The target is the molecular chaperone IbpA (HSP20 family) from an unclassified Brevibacterium.

Target sequence: MKETTRDSDVSRLQDLIDHSHLKSIDYYEVSARRFESESPAGESGNVSIDLAVRSDESEFGIRLTGTADFPQGQATVSVAGEYEAEDGFVVHERTVRHFANEVGVMTVLPYLREGVATITAKVFGSPVHLPIIPRGEITIDLEDPDSRESD

Starting nanobody, numbered sequentially along the chain: DVQLVESGGGLVQPGGSLRLSCAASGRTFSDLDMGWFRQAPGKEREFVVAIDRKGRTEDAVSLEGRFTISRDNAKNTVYLQINSLRPEDTAVYYCASDTRGGRWMSLTHSGYDYWGQGTLVTVSS

Predicted structure:
């Protein structure tokens, strides 16, 4: 009996995990700015997180970028997990997306959380903590994420 | 500033096909990474497909390859080909652009700077 596409994707994901290693954690941006002329009382802020991927032959990466937009300032931290597959192993782009969902985001997220808290503690005068992120919520949009957006 | 205008939405039958277009202006089109997102009633905007300035593509795993993105740099236009349409594909489809560049392809809506107005696709049985 033939398995579904998802069953093949699970097998390919396990192969990628077994034949790859985390090469480095790389920060692409760590920046923050404190606003001087704005002093709105009681104004709340916003945090957004972006997930990006890349793959190139035997290398691949998962990058998280967090942006904190608050009345007292703005901060951005962008950090990636960079991975390398063993010699001769073929990295499939579709499998990298599955890897991001199952492994990569959870590997990189602690670095993003610490980075945002640290730079905002210095520049805003108090740390901004990323919200509680249920397992699987920062994924390639396959599930129902939290939402307060307007179009 | 980038301006994006989607077109090609409409009413289609299950099993049909549809091609959406997104015309871009305001910046050099060959410097833009482009994506398509969709938002069904009562749901969050979700990633569909993306294409970078070098023509590399990413698609959402759950869509099983039914959605294909392409770009025509001479016409400053990206296309979304939707095949084997299903009722659950009913949504407003949005074109988006990412001006940051580099070798990274964003797969979340927060990674895109500019958005079109959306075009409605309705799949009715």
């Amino acid at each position: 009996m033939k398995e579904t596409t998802r069953d093949s994707d699970v097998s390919r994901l396990q192969d990628l995990i077994d034949h790859s290693h985390l090469k480095s954690i790389d920060y692409y941006e760590v920046s923050a700015r404190r606003f001087e002329s704005e002093s709105p009382a009681g104004e709340s802020g916003n945090v957004s997180i972006d997930l990006a991927v890349r793959s190139d032959e035997s290398e691949f990466g998962i990058r998280l970028t967090g942006t904190a937009d608050f009345p007292q300032g703005q901060a951005t931290v962008s950090v990636a997990g960079e991975y390398e597959a063993e010699d001769g192993f073929v990295v499939h782009e579709r499998t990298v997306r599955h890897f991001a969902n199952e492994v990569g985001v959870m590997t990189v997220l602690p670095y993003l959380r610490e980075g945002v808290a640290t730079i905002t503690a210095k520049v805003f005068g108090s740390p901004v903590h990323l919200p509680i992120i249920p397992r699987g919520e920062i994924t390639i949009d396959l599930e129902d994420p939290d939402s307060r957006e307007s179009d | 500033d980038v301006q994006l205008v989607e077109s090609g939405g409409g009413l289609v039958q299950p099993g049909g096909s549809l091609r959406l277009s997104c015309a871009a202006s305001g910046r050099t089109f060959s410097d833009l990474d482009m994506g398509w997102f969709r938002q069904a009633p009562g749901k969050e905007r979700e990633f569909v497909v993306a294409i970078d300035r070098k023509g590399r593509t990413e698609d959402a795993v759950s869509l099983e390859g039914r959605f294909t993105i392409s770009r025509d740099n001479a016409k400053n236009t990206v296309y979304l080909q939707i095949n084997s349409l299903r009722p659950e594909d009913t949504a407003v489809y949005y074109c988006a652009s990412d001006t940051r560049g580099g070798r990274w392809m964003s797969l979340t809506h927060s990674g895109y700077d500019y958005w079109g107005q959306g075009t409605l696709v309705t799949v009715s049985s």

All structures and binding outcomes here are computer predictions, not measurements.

## Reversing a charge in CDR3

What does R103→D do for the nanobody? Predicted affinity increases. The original arginine lies against the target's R54, putting like charges close together. Aspartate keeps the contact, and the binder's L107 also picks up the target's R97. No new salt bridge appears, so relief of repulsion is the likeliest explanation. This mutant becomes the parent sequence, on which further mutations are made.

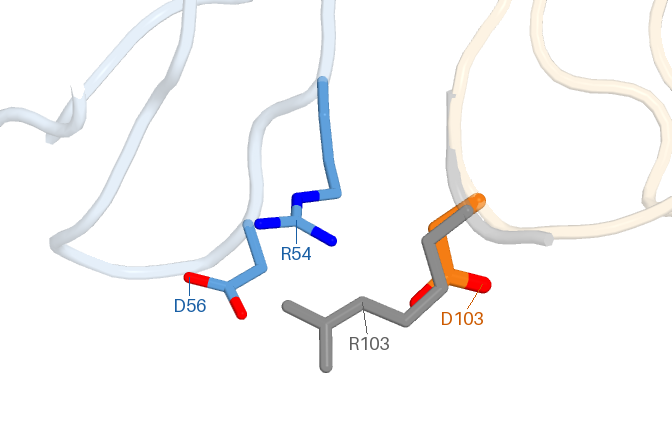
R103→D beside target R54 and D56, with the old side chain gray, the new one orange and target residues blue. Only one of the repeated predictions is pictured each time, with dashes for its possible hydrogen bonds; only those that persist from model to model count as bonds in the text.

## Changes across CDR2 and CDR3

How does D59→L + W104→L + L107→V + S110→Q fare? Predicted affinity decreases sharply, and the binder has no reliable placement. In the parent sequence, W104 covers a broad patch of target strands, including Y28, V53, I62 and A80. D59, L107 and S110 hydrogen-bond to target R97, L51 and I49, respectively. Shrinking the tryptophan is a plausible cause, but any of these mutations could contribute.

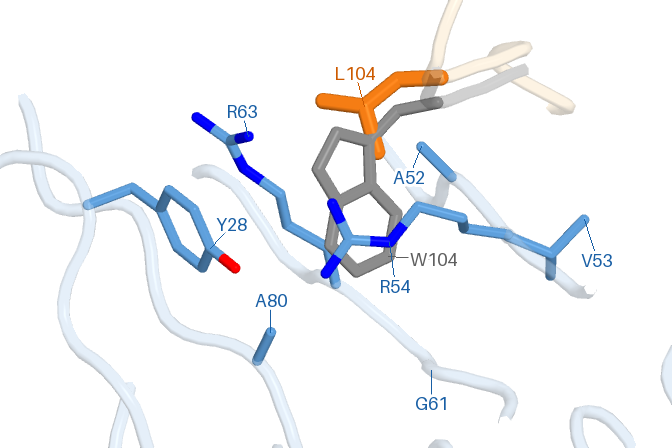
W104→L laid onto the parent pose, with target Y28, A52, V53, R54, G61, R63 and A80.

## Along the target's strand

Does M105→Y + L107→V suit CDR3? There is a large decrease in predicted affinity, with no dependable bound structure. The binder's M105 and L107 normally pair backbone to backbone with target V53 and L51. Such bonds need no particular side chain, but a bulky tyrosine or shorter valine might disturb the packing that aligns them.

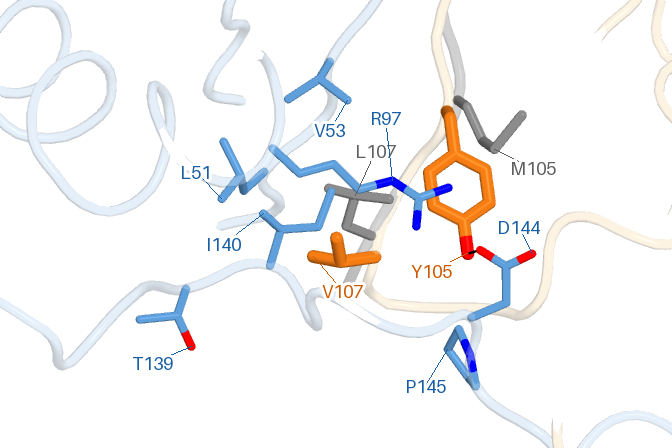
M105→Y + L107→V near target residues including L51, V53 and R97.

## Valine and lysine side by side

What about L107→V + T108→K? Predicted affinity falls steeply, and the binding position becomes uncertain. The binder's L107 had rested against target L51, V53 and R97, while T108 hydrogen-bonded to target D50 and the L51 backbone. Lysine might seem a natural partner for aspartate, but it lacks threonine's short-reach hydroxyl. Its effect cannot be separated from the valine's.

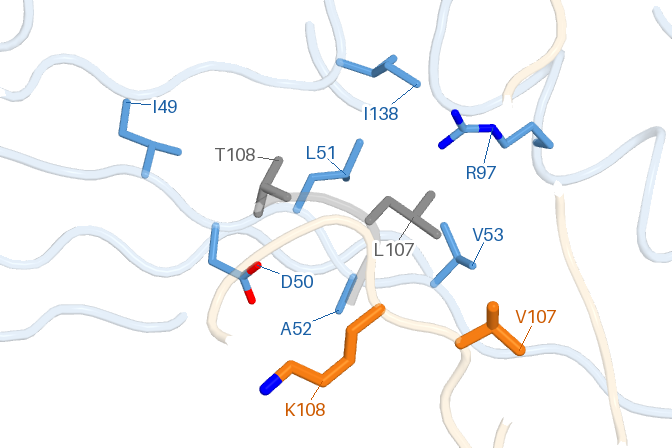
L107→V + T108→K laid onto the parent pose, with target I49 through V53, R97 and I138.

## The hydrophobic residues of CDR3

What happens with W104→A + L107→I? Predicted affinity again decreases greatly, leaving no trustworthy complex. Alanine removes the rings that spread over the target's strands, and isoleucine moves a branch closer to the backbone that pairs with target L51. Either could spoil the fit, though the lost tryptophan is the larger chemical change.

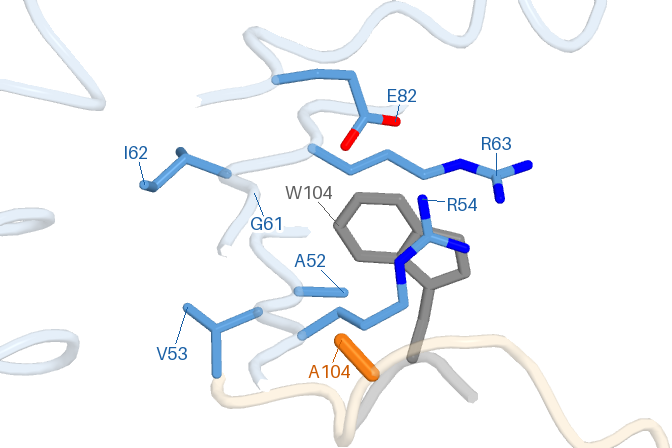
W104→A laid onto the parent pose, with target A52 through R54, G61 through R63 and E82.

## Positions 104 and 106

With the binder's L107 left alone, how does W104→L + S106→T do? The decrease in predicted affinity is still large, and no convincing pose emerges. Threonine retains the hydroxyl that S106 offers to target D50, which points suspicion at leucine's inability to cover the tryptophan's broad footprint. Crowding by threonine's extra methyl remains possible.

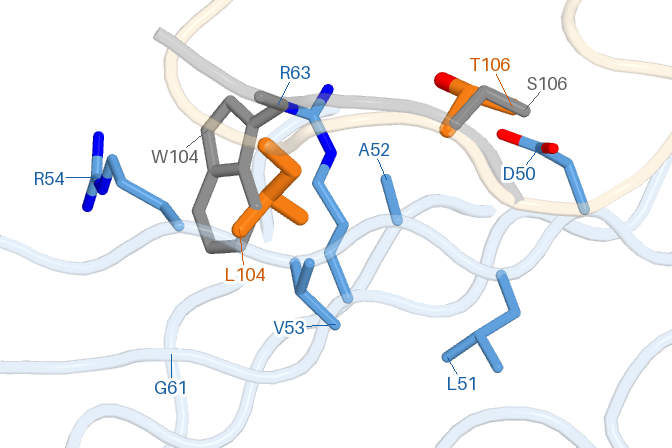
W104→L + S106→T laid onto the parent pose, with target D50 through R54, G61 and R63.

## Reshuffling polar side chains

Where does E58→M + D103→G + S106→A + T108→N lead? Predicted affinity is about unchanged, so the parent sequence stays. In CDR2, methionine removes a negative charge near target E93 and nestles against V53, E93 and R97.

In CDR3, G103 only grazes target R54, and positions 106, 108 and 111 lose their hydrogen bonds to target D50. However, N108 bonds to the target backbone at I49 and L51, the binder's R100 gains a salt bridge to D50, and its G102 bonds to target R54. Gains and losses appear to cancel.

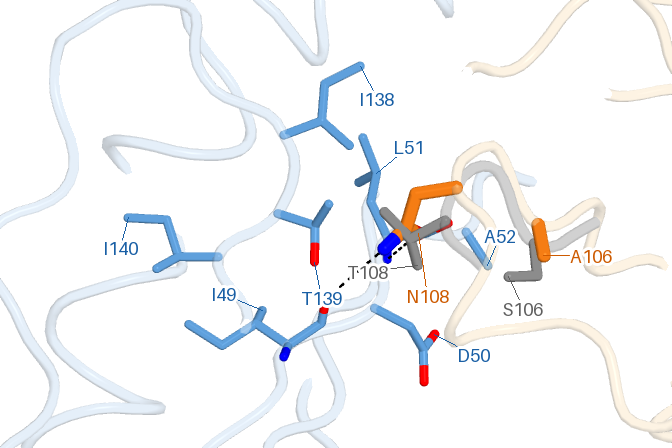
T108→N + S106→A with target I49 through A52 and I138 through I140.

## An amide and three nonpolar residues

How does E58→Q + T99→V + M105→I + S110→A compare? Predicted affinity increases, and all four mutations join the parent sequence. Glutamine removes the like charge near target E93, hydrogen-bonds to that residue's backbone and touches target V53. I105 preserves the backbone pairing with V53, A110 trades a bond to target I49 for contact with D50, and V99 makes no lasting contact.

Elsewhere, the binder's R100 gains a salt bridge to D50, while W104 loses touch with target E82. Q58 offers an appealing explanation, but its contribution is not isolated.

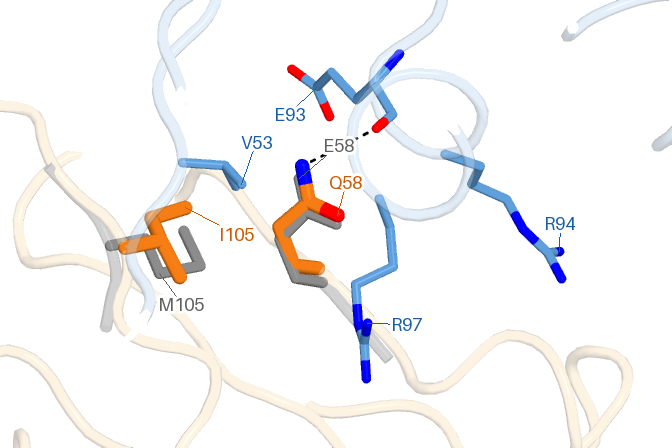
E58→Q + M105→I with target V53, E93, R94 and R97.

## Arginine at 101

Does G101→R make a difference in CDR3? Predicted affinity holds about level. Neither glycine nor arginine engages the target steadily here, so the added charge seems to find no partner. The mutant is set aside.

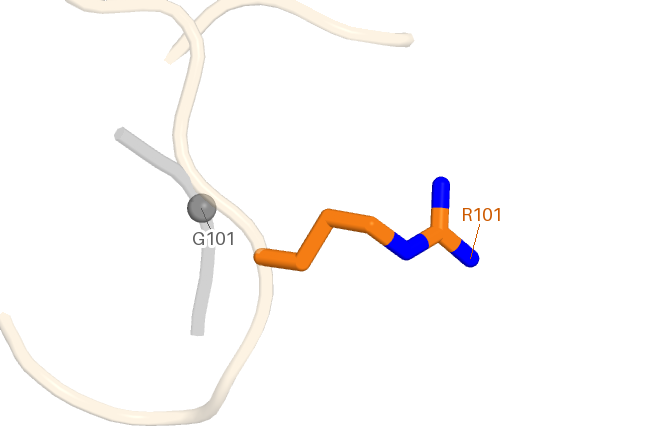
G101→R, with no target residue close enough to draw.

## One basic residue for another

What does K54→R do in the binder's CDR2? It leaves predicted affinity essentially the same. The charge is conserved and neither side chain has a stable target contact. The parent sequence keeps its lysine.

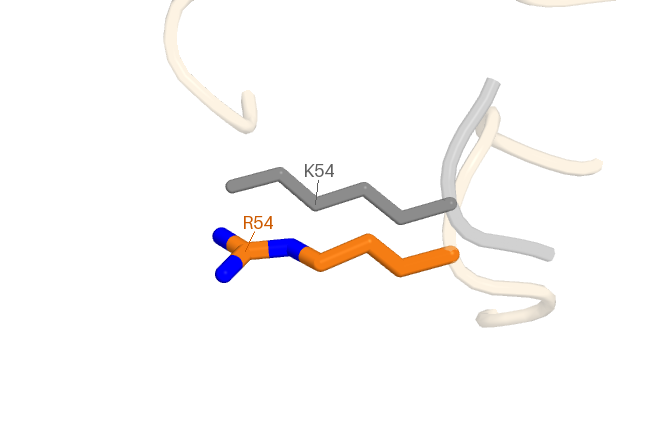
The binder's K54→R, with no target residue near enough to show.

## A visit to CDR1

Does D33→V matter? Predicted affinity hardly moves, and the mutation is not kept. Position 33 has no persistent contact whether acidic or hydrophobic. The binder's W104 regains target E82, with no evident benefit.

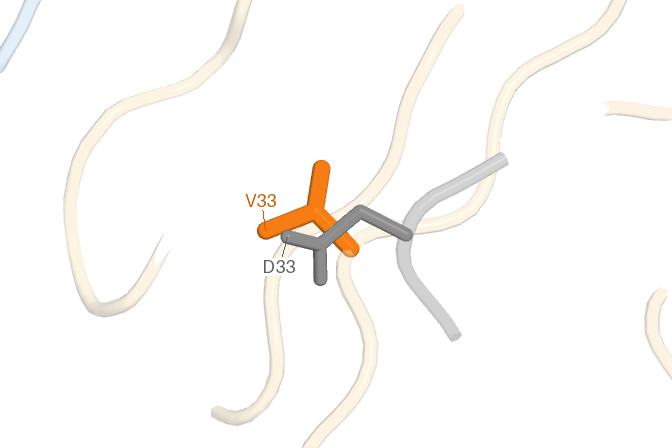
D33→V, with no target residue within drawing range.

## A methyl group at 111

What follows from G111→A in CDR3? Predicted affinity decreases. Glycine's backbone hydrogen-bonds to target D50, whereas alanine merely brushes it. The binder's R100 and A110 also lose their D50 contacts, and T108 leans onto D50 while losing its bond to target L51. This suggests that the loop needs glycine's small size or flexibility here.

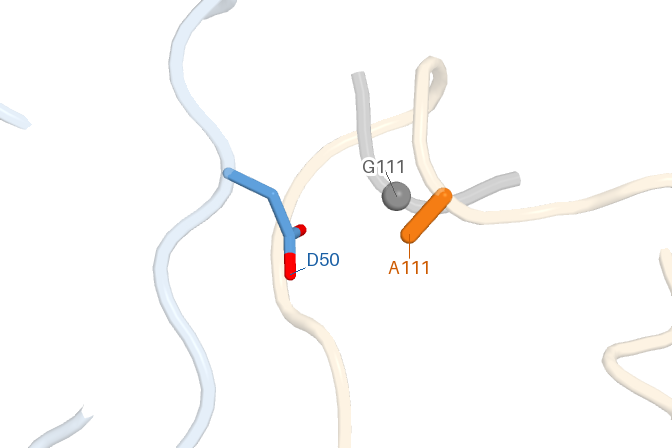
G111→A beside target D50.

## Arginine with leucine

How does G101→R + H109→L turn out? There is no real change in predicted affinity, and the parent sequence stands. R101 again finds no steady partner, while L109 makes only glancing contact with target D141, where histidine had no stable contact. The binder's R100 loses its salt bridge to target D50 at little apparent cost.

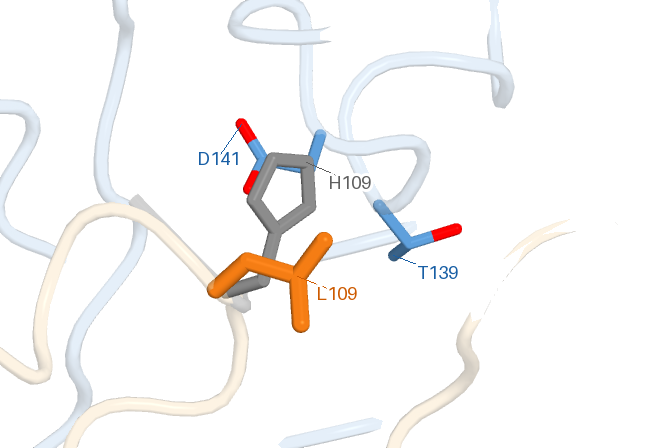
H109→L near target T139 and D141.

## A pair of tyrosines

What is the effect of D103→Y + G111→Y? Predicted affinity drops heavily, and the binder cannot be placed with confidence. D103 had lain against target R54, and G111 had bonded to target D50. Since even alanine is unfavorable at 111, a ring there is a likely problem, although Y103 may add to it.

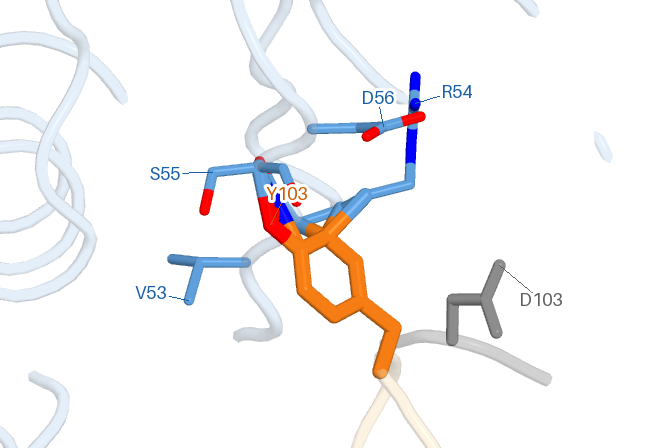
D103→Y with target V53, R54, S55 and D56.

## Arginines near acidic residues

How does the binder respond to T57→R + G111→R? Its predicted affinity decreases. In CDR2, R57 only skims target E93, as threonine did. R111 gives up glycine's bond to target D50 without forming a salt bridge, and the binder's R100 and A110 lose D50 too. The resemblance to G111→A suggests that replacing glycine is the main cost.

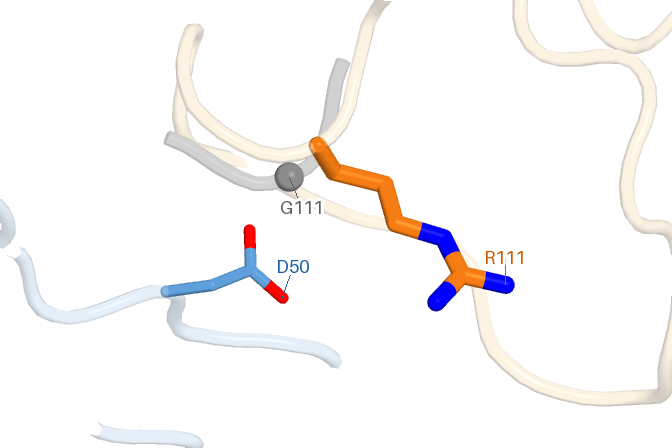
G111→R beside target D50.

## Replacing adjacent glycines

What does G101→R + G102→P bring to CDR3? An increase in predicted affinity makes this the new parent sequence. Neither glycine had a steady contact, but R101 now takes over from the binder's R100 in a salt bridge to target D50. It also lies against target R63, despite their like charges.

P102 has no stable contact itself. Because G101→R alone changes little, proline probably helps by restricting the loop so that the arginine faces the target. Proline alone is untested.

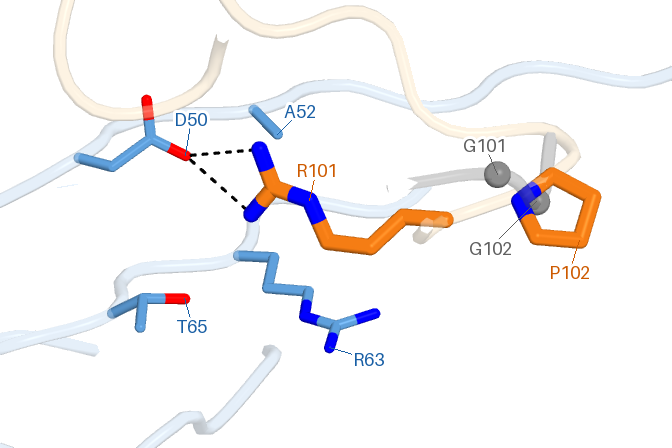
G101→R + G102→P with target D50, A52, R63 and T65.

## Rings at 56 and 106

How does R56→H + S106→F perform? Predicted affinity decreases by a wide margin. Phenylalanine touches target D50 and A52 but cannot supply serine's hydrogen bond, and the binder's R101 loses both its D50 salt bridge and its packing against target R63.

CDR2 actually gains contacts: H56 keeps target E93 and adds S55 and D56, while the binder's K54 forms a salt bridge to target D56. Crowding around D50 is therefore the likelier cause, though neither mutation is tested alone.

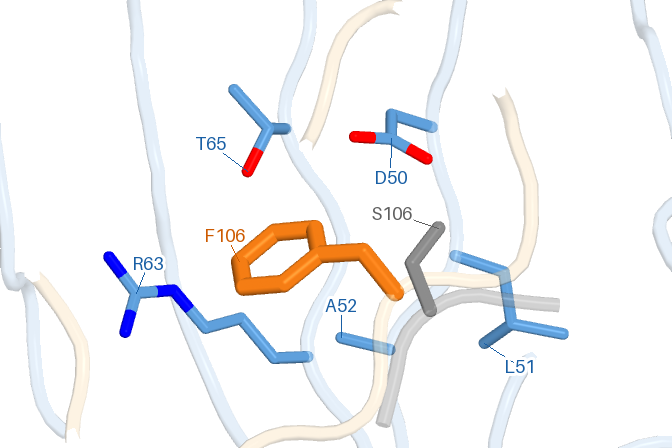
S106→F with target D50, L51, A52, R63 and T65.

## New shapes in both loops

What comes of R56→Y + D103→I + I105→L + T108→H? Predicted affinity is far lower, with no reliable complex to inspect. In the parent sequence, these positions meet target E93, R54, V53 and D50, respectively. Histidine may fit poorly where threonine bonds to D50 and the L51 backbone, but the contacts cannot settle the cause.

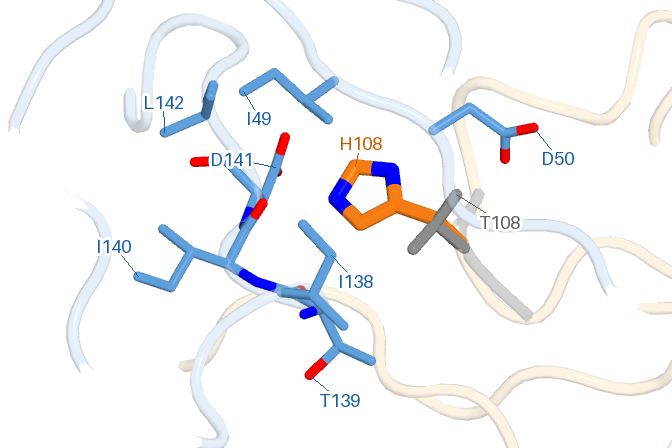
T108→H laid onto the parent pose, with target I49, D50 and I138 through L142.

## What the target favors

The best design carries E58→Q + T99→V + G101→R + G102→P + R103→D + M105→I + S110→A. Its predicted affinity is far above the starting nanobody's, and its interface is modelled with confidence.

Final sequence: DVQLVESGGGLVQPGGSLRLSCAASGRTFSDLDMGWFRQAPGKEREFVVAIDRKGRTQDAVSLEGRFTISRDNAKNTVYLQINSLRPEDTAVYYCASDVRRPDWISLTHAGYDYWGQGTLVTVSS

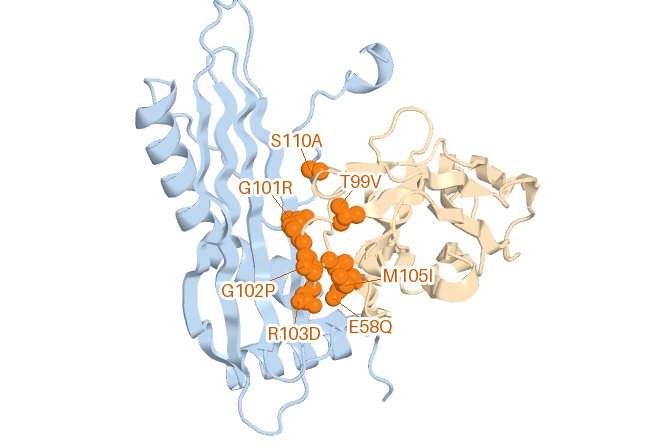
The final complex, with the target pale blue, the binder pale orange and side chains that differ from the start as orange spheres.

The predictions favor a CDR3 that pairs its backbone with target L51 and V53, with a broad tryptophan at 104, isoleucine or methionine at 105 and leucine at 107. Every mutant replacing W104 or L107 fares much worse, although each carries other mutations too.

Around target D50, they favor compact hydrogen-bonding residues at binder positions 106 and 108, glycine at 111, and arginine at 101 accompanied by proline at 102. A106 and N108 are tolerated in one combination, but mutants with bulky residues at 106, 108 or 111 all lose predicted affinity, even when the new charge complements D50.

In CDR2, the favored design has neutral, polar Q58 beside target E93 and acidic D59 bridging to target R94 and R97, with framework V61 against target R97 and H98. Like charges seem best avoided at two places in particular: an acid at binder position 58, and arginine at 103 facing the target's R54.